Engineer: The target is a bacterial pyrroline-5-carboxylate reductase catalytic N-terminal domain-containing protein.

Target sequence: MKLAFVGGTGPEGLGLAMRMALAGHEVAIGSRSTERGLEGATKVAEKVEGAKTSGGANAEVIPDADVVFLTFPYSGQEATLAALGSALDGKIVCNVVAPLEFQQGVGAVALNVPGNSALQESIKQLPNARIVSAFQNMSAEELQETEHPIDCDVLVCGRDVEAKQVVISLANQIQGVRGVDAGGPSQSRYVEMLTSLLININRKYKTQSSIKLVGLDGGH

Starting nanobody sequence: EVQLVESGGGLVQPGGSLRLSCAASGFTFDDFAMSWVRQAPGKGLEWIGTISNGGSTDYNPSLKSLVTISRDNSKNTLYLQMNSLRAEDTATYYCAAGAAAFATDDVEFMEYWGQGTTVTVSS

Predicted starting complex, target first:
Amino acid sequence: MKLAFVGGTGPEGLGLAMRMALAGHEVAIGSRSTERGLEGATKVAEKVEGAKTSGGANAEVIPDADVVFLTFPYSGQEATLAALGSALDGKIVCNVVAPLEFQQGVGAVALNVPGNSALQESIKQLPNARIVSAFQNMSAEELQETEHPIDCDVLVCGRDVEAKQVVISLANQIQGVRGVDAGGPSQSRYVEMLTSLLININRKYKTQSSIKLVGLDGGH
Amino acid sequence: EVQLVESGGGLVQPGGSLRLSCAASGFTFDDFAMSWVRQAPGKGLEWIGTISNGGSTDYNPSLKSLVTISRDNSKNTLYLQMNSLRAEDTATYYCAAGAAAFATDDVEFMEYWGQGTTVTVSS
Repeated sequence: MKLAFVGGTGPEGLGLAMRMALAGHEVAIGSRSTERGLEGATKVAEKVEGAKTSGGANAEVIPDADVVFLTFPYSGQEATLAALGSALDGKIVCNVVAPLEFQQGVGAVALNVPGNSALQESIKQLPNARIVSAFQNMSAEELQETEHPIDCDVLVCGRDVEAKQVVISLANQIQGVRGVDAGGPSQSRYVEMLTSLLININRKYKTQSSIKLVGLDGGH
Repeated sequence: EVQLVESGGGLVQPGGSLRLSCAASGFTFDDFAMSWVRQAPGKGLEWIGTISNGGSTDYNPSLKSLVTISRDNSKNTLYLQMNSLRAEDTATYYCAAGAAAFATDDVEFMEYWGQGTTVTVSS
């Protein structure tokens, strides 16, 4: 498939793109500017031998994409989606956003957002896009260490069953990862909050932790 | 409460140099990439450059030879050194913070902003 990464030049977006390129997908790195997107594509090509890469401004990478990943912070969601507008109509969109902040002395703190979750806010903002959420619990550092499997479940939330199955299939193609259907859009609040919890656990134990659901048979 | 407070602005003659500082508080400084952004009168925001939480720098190509960004994590402070200033460098200069996991050259992705410090380059 062809996968576009909006705001994809940061470590999280590049890490996901590297894993998808390793799985054999074509990856297109989006940025505010064409030049920065092309720089991101070069980084993927340098990391993953034989990768099929392209880069451009966010709007330039969307038309040919089968799936569009939103790989930016919550603070950028409203403005970025407004700028893209109808360009996402009919597209399968994977929202990676976890609303959080860092408080000194506490660490990562999950934010309560007006629309209950970043996913639900994005669906309301762009009702003609097929938006699901996933990958909020994956560290940029682990994603970019492409020589190593990632032992992790990825929880996929949304109302669009076909779009969830596409994203679950993509998650299953990352070595060691299992995609899990985690239910409707309101479930995304809990999954988004896991990001803050895992960050704090990782700092306490000086490690990179993940989650797996014990008791599931069958990796759909 | 998150605060980013810029200082060091003022009036400087053409050809002069200026060092701006940004004092950060209320968040874990080491988790953020720190950026400088400027706004000339009547113009939009112009990204100057970013320094990652690990110290790697990235600059706007048009400004790269004129500026140096550094940070001191022990003091929660960000710095901008500017040299060979021209009248066109007159602007309000902002300190901004974005989470290190994401792209930091897009002003829409910056989570926290200072109030700005004004630099006027005039003879």

Analyst: All structures and binding outcomes here are computed predictions, not measurements.

Engineer: Numbering sequentially along each chain, the first mutant is A101L in the binder's CDR3. What does it do?

Analyst: Ala101 makes a backbone-to-backbone hydrogen bond with target Glu12. With leucine, predicted binding is far weaker, and the binder has no reliable placement. The backbones are close here, so there is probably little room for a larger side chain.

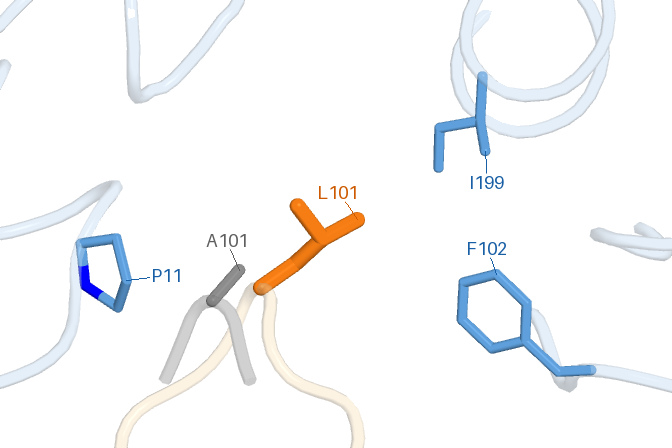
A101L, with the old side chain in gray, the new one in orange, and target Pro11, Phe102 and Ile199 in blue. Dashes in these pictures mark polar contacts in a single prediction; the text counts only contacts that most of the models share.

Engineer: What about F109G, also in CDR3?

Analyst: Binder Phe109 rests against target Gly7, Phe72, Pro73 and Gly76. The mutant comes out far behind in the prediction, without a dependable binding mode. Glycine likely leaves that patch uncovered and may also loosen the loop.

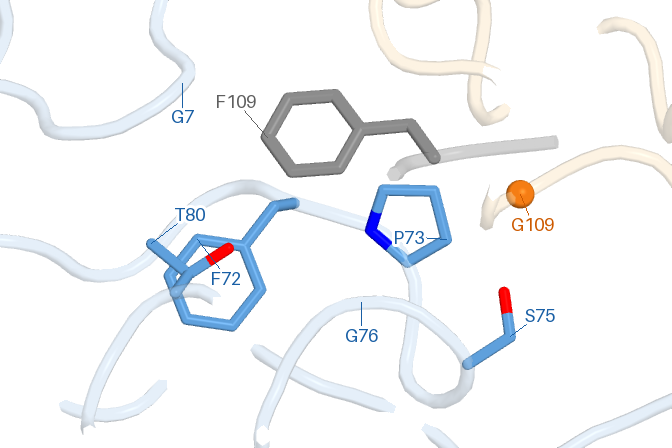
F109G among target Gly7, Phe72, Pro73 and Gly76.

Engineer: And F32Y in CDR1?

Analyst: Binder Phe32 lies against the target's Phe102. Predicted affinity is higher, so this mutant becomes the parent sequence. Tyr32 keeps the packing and adds a hydrogen bond to the backbone of that same target residue. The new hydroxyl probably explains the gain, securing a ring that already fits.

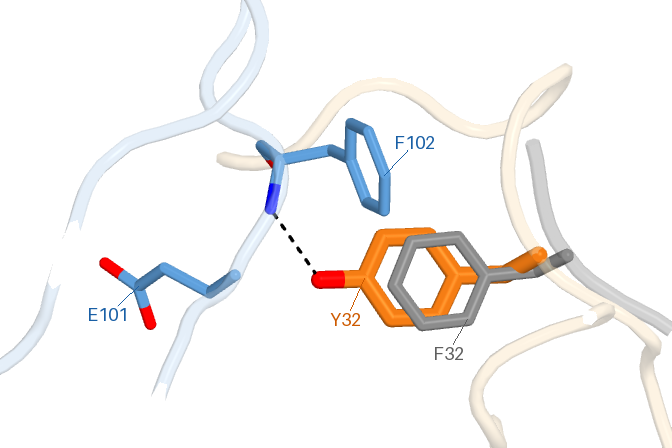
F32Y beside target Glu101 and Phe102.

Engineer: The binder has its own Phe102, in CDR3. How does F102I fare?

Analyst: That ring contacts target Glu12, Thr71, Phe72 and Pro73. The modelled interaction gets much weaker, and no trustworthy pose emerges. Isoleucine is hydrophobic too, but its short, branched shape presumably cannot fill the space a flat ring occupies.

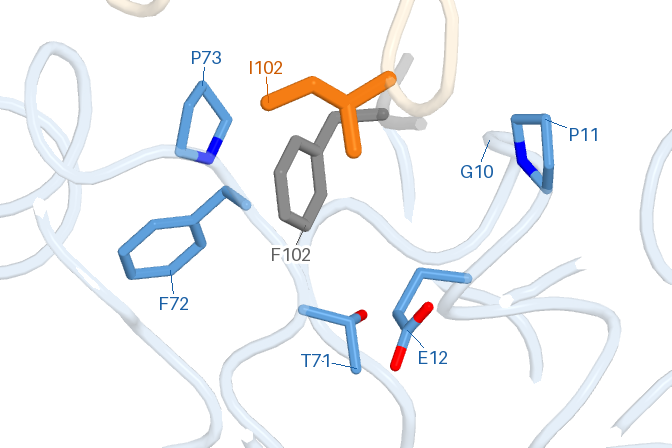
F102I laid onto the parent sequence's pose, near target Glu12, Thr71, Phe72 and Pro73.

Engineer: What happens with the CDR3 pair E108D/M110L?

Analyst: Binder Glu108 touches target Ala79, while Met110 only grazes target Ser75. The pair comes out ahead in the prediction, and both substitutions join F32Y in the parent sequence. Asp108 still meets Ala79, and Leu110 has no consistent contact with the target. These contacts don't explain the gain, and neither substitution can be credited alone.

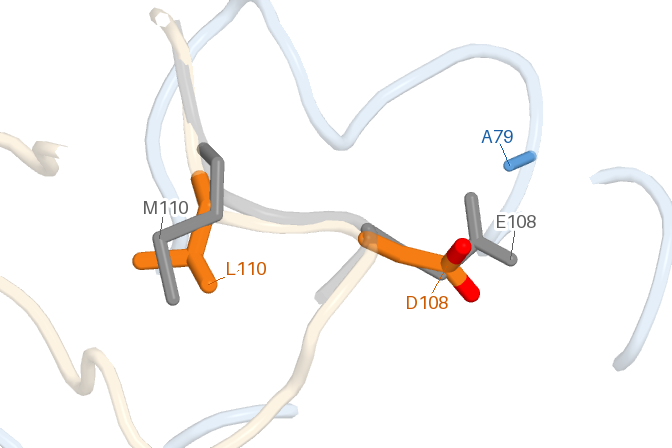
E108D/M110L, shown with target Ala79.

Engineer: How about Y32I/F109I?

Analyst: Binder Tyr32 has its packing and hydrogen bond with target Phe102, and binder Phe109 covers the patch around target Phe72 and Pro73. Predicted affinity is far lower, with no convincing arrangement of the complex. Losing two aromatic contacts is the likely cause, though this mutant cannot show how much each matters.

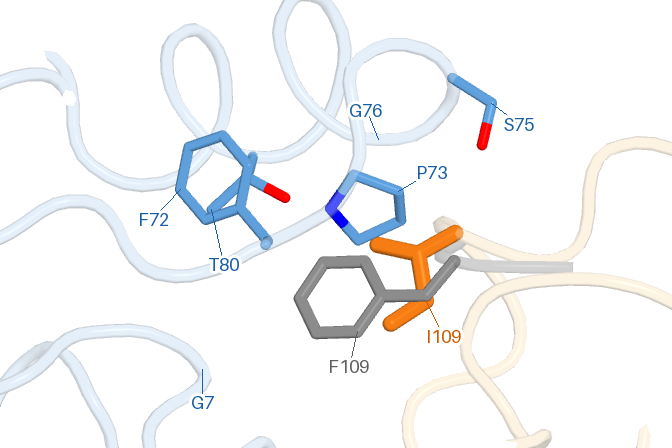
F109I from the double mutant, laid onto the parent sequence's pose near target Gly7, Phe72, Pro73 and Gly76.

Engineer: And Y32V by itself?

Analyst: This replaces the tyrosine that engages target Phe102 through both ring and hydroxyl. Predicted binding is much weaker, and the binder's position becomes uncertain. Valine probably lacks the reach and broad face that both phenylalanine and tyrosine offer, and its side chain cannot form the hydrogen bond.

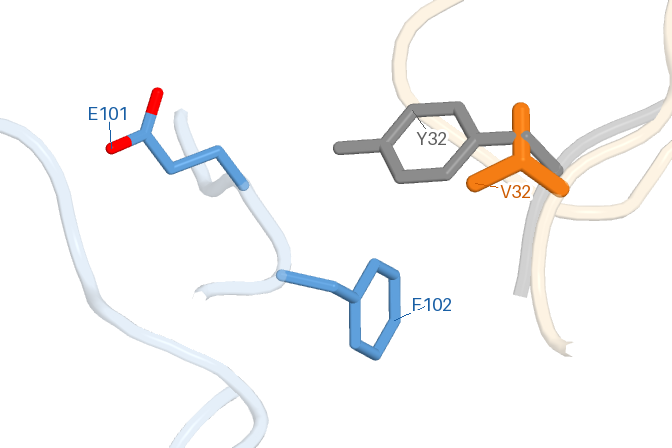
Y32V laid onto the parent sequence's pose, beside target Glu101 and Phe102.

Engineer: What does D106E do in CDR3?

Analyst: Binder Asp106 sits against target Arg32. The modelled interaction gets weaker, so aspartate stays. Glu106 keeps that contact and even adds hydrogen bonds to target Ser31 and the Arg32 backbone, so the contacts don't account for the loss. One possibility is that the longer, more flexible side chain costs more to hold in place than those bonds return.

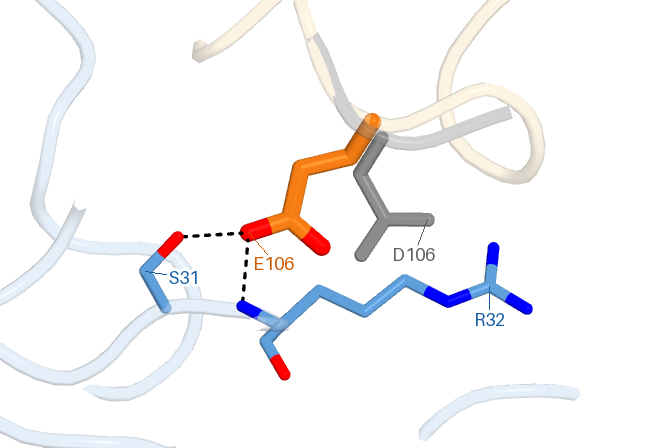
D106E next to target Ser31 and Arg32.

Engineer: What about F102Y in the binder?

Analyst: The phenylalanine is nestled against target Glu12, Thr71, Phe72 and Pro73. Predicted affinity is essentially unchanged, and the parent sequence keeps phenylalanine. Tyrosine touches the same residues. Taken with the isoleucine result, this suggests that the ring is what matters, while the hydroxyl is tolerated without adding anything.

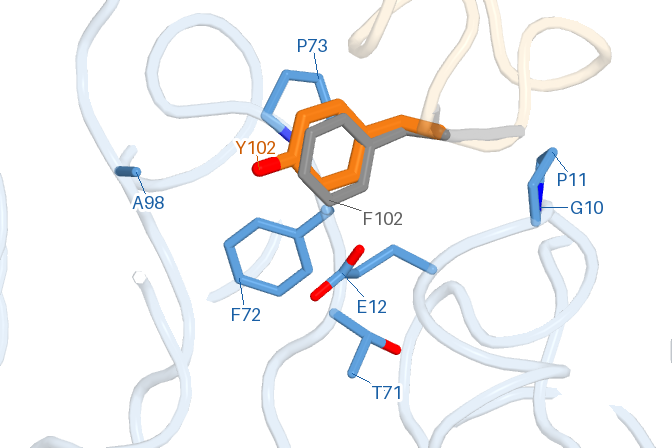
F102Y among target Glu12, Thr71, Phe72, Pro73 and Ala98.

Engineer: How does F109L compare?

Analyst: Binder Phe109 spans target Gly7, Phe72, Pro73 and Gly76. Leucine comes out far behind in the prediction. It retains Phe72, Pro73 and Gly76 but misses Gly7, and neighbouring binder Asp108 loses its contact with target Ala79. The full ring seems necessary to cover this patch, where glycines leave backbone exposed, and may also position the loop.

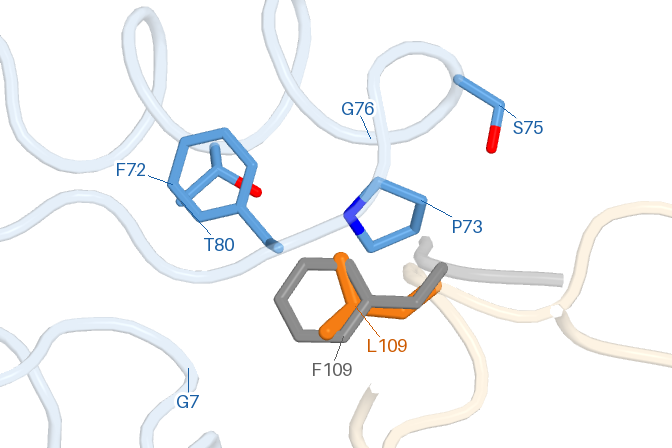
F109L with target Gly7, Phe72, Pro73 and Gly76.

Engineer: And D106S?

Analyst: The starting point is again binder Asp106 against target Arg32. With serine, predicted binding is far weaker. Ser106 hardly reaches the arginine, although binder Asp105 now leans on it and binder Thr28 gains a backbone-to-backbone hydrogen bond with target Phe102. Since glutamate also falls short, both the charge and the length of aspartate probably matter.

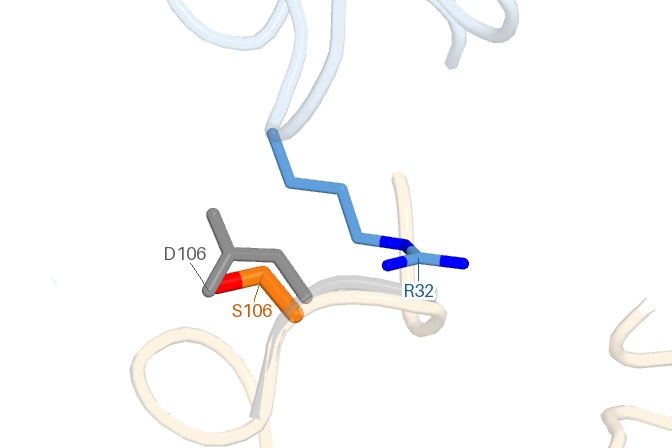
D106S beside target Arg32.

Engineer: What comes of D31F/F109L?

Analyst: Binder Asp31, in CDR1, touches target Phe102 and forms a salt bridge with target Arg203. Binder Phe109 occupies its patch around target Phe72. For this pair, predicted affinity is much lower. Phe31 contacts target Phe102, Ile199 and Arg203, while binder Asp30 takes over the salt bridge. Leu109 reaches only target Phe72 and Pro73, and binder Asp108 again leaves Ala79. Binder Thr28 trades a hydrogen bond to the backbone of target Gln104 for one to that of Phe102. F109L alone already causes a large predicted loss, so the effect of D31F is unclear.

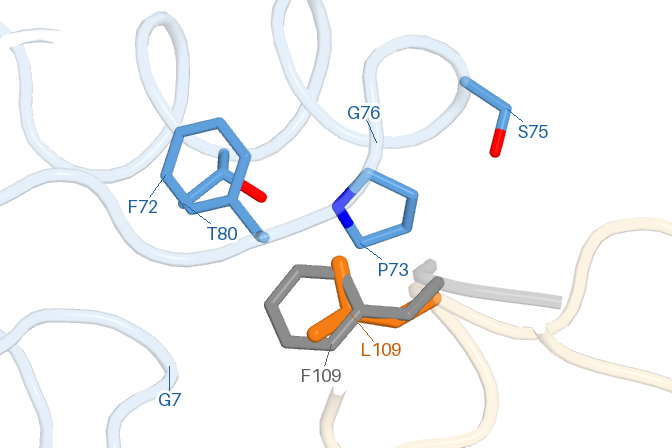
F109L from the double mutant, near target Gly7, Phe72, Pro73 and Gly76.

Engineer: What about D58L in CDR2?

Analyst: Binder Asp58 forms a salt bridge with target Arg36, but also lies near the like charge of target Glu39. The modelled interaction gets far weaker, and the binder cannot be placed with confidence. The salt bridge is probably worth more than any relief from repulsion, and leucine is a poor match for such charged surroundings.

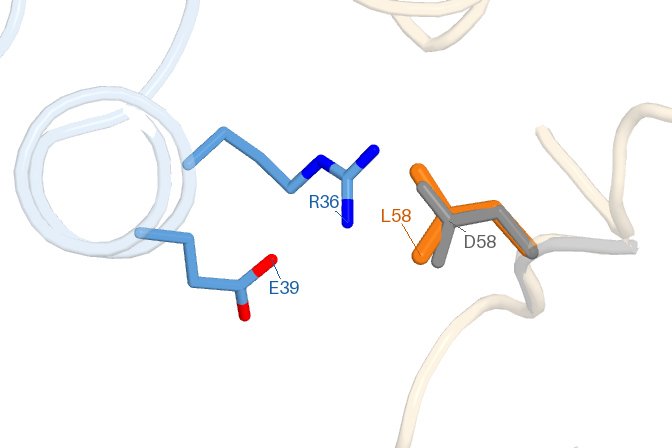
D58L laid onto the parent sequence's pose, near target Arg36 and Glu39.

Engineer: And E111R in CDR3?

Analyst: Binder Glu111 sits close to another negative charge, target Glu101. Predicted binding is stronger, and E111R enters the parent sequence. Arg111 forms a salt bridge with Glu101 and lies against target Leu111, so turning repulsion into attraction is the likely reason. Elsewhere, binder Asp105 gains a hydrogen bond to target Thr9, and the backbone of binder Phe109 gains one to target Ser75. Binder Thr28 now rests against target Gln104 instead of bonding to its backbone.

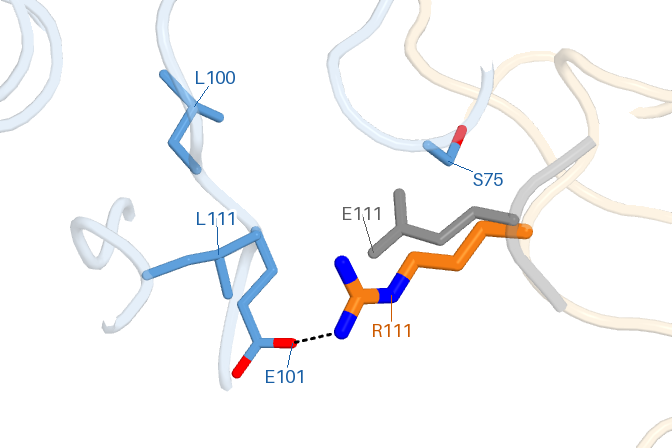
E111R with target Ser75, Leu100, Glu101 and Leu111.

Engineer: How does F109L fare in this parent sequence?

Analyst: Here binder Phe109 contacts target Gly7, Phe72, Pro73 and Gly76, and has that backbone bond to Ser75. The mutant comes out far behind in the prediction, with no reliable pose. The new salt bridge nearby apparently cannot make up for the missing ring.

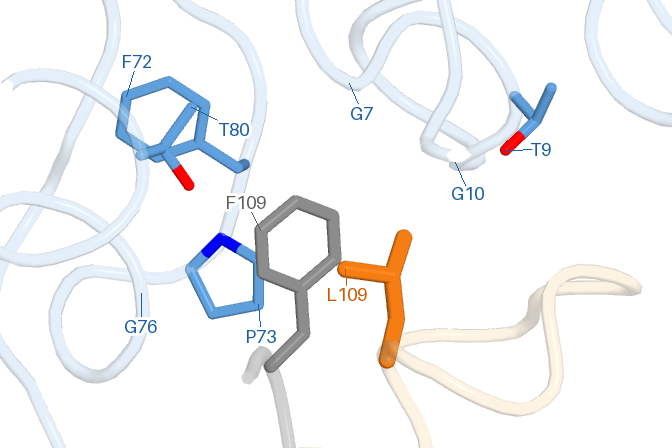
F109L among target Gly7, Thr9, Gly10, Phe72, Pro73 and Gly76.

Engineer: Which design ranks best overall?

Analyst: The one carrying F32Y/E108D/M110L/E111R, whose predicted affinity is far higher than that of the starting nanobody.

Its sequence: EVQLVESGGGLVQPGGSLRLSCAASGFTFDDYAMSWVRQAPGKGLEWIGTISNGGSTDYNPSLKSLVTISRDNSKNTLYLQMNSLRAEDTATYYCAAGAAAFATDDVDFLRYWGQGTTVTVSS

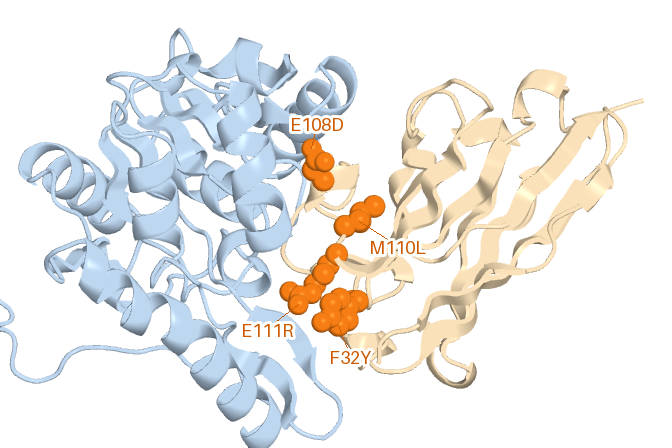
The whole final complex, with the target in pale blue, the binder in pale orange, and the side chains of F32Y/E108D/M110L/E111R as orange spheres.

Engineer: So what does this target want from a binder?

Analyst: The predictions favor aromatic side chains at binder positions 32, 102 and 109. Tyrosine does best at 32, where it both packs against target Phe102 and bonds to its backbone. Phenylalanine and tyrosine serve about equally at 102, and phenylalanine is preferred at 109. Both of those positions meet target Phe72 and Pro73.

Around these rings, the predictions favor complementary charges: binder Asp58 facing target Arg36 and Lys43, binder Asp106 facing target Arg32, and binder Arg111 facing target Glu101. In the final model, binder Asp31, Asp105 and Asp108 also pair with target Arg203, Arg36 and Arg32 respectively, though no mutant isolates their contributions.

The choices to avoid, by the same predictions, are replacing the rings with aliphatic side chains or glycine, putting a bulky residue like leucine at binder position 101, removing the acid at 58 or 106, lengthening it at 106, and keeping a negative charge at 111.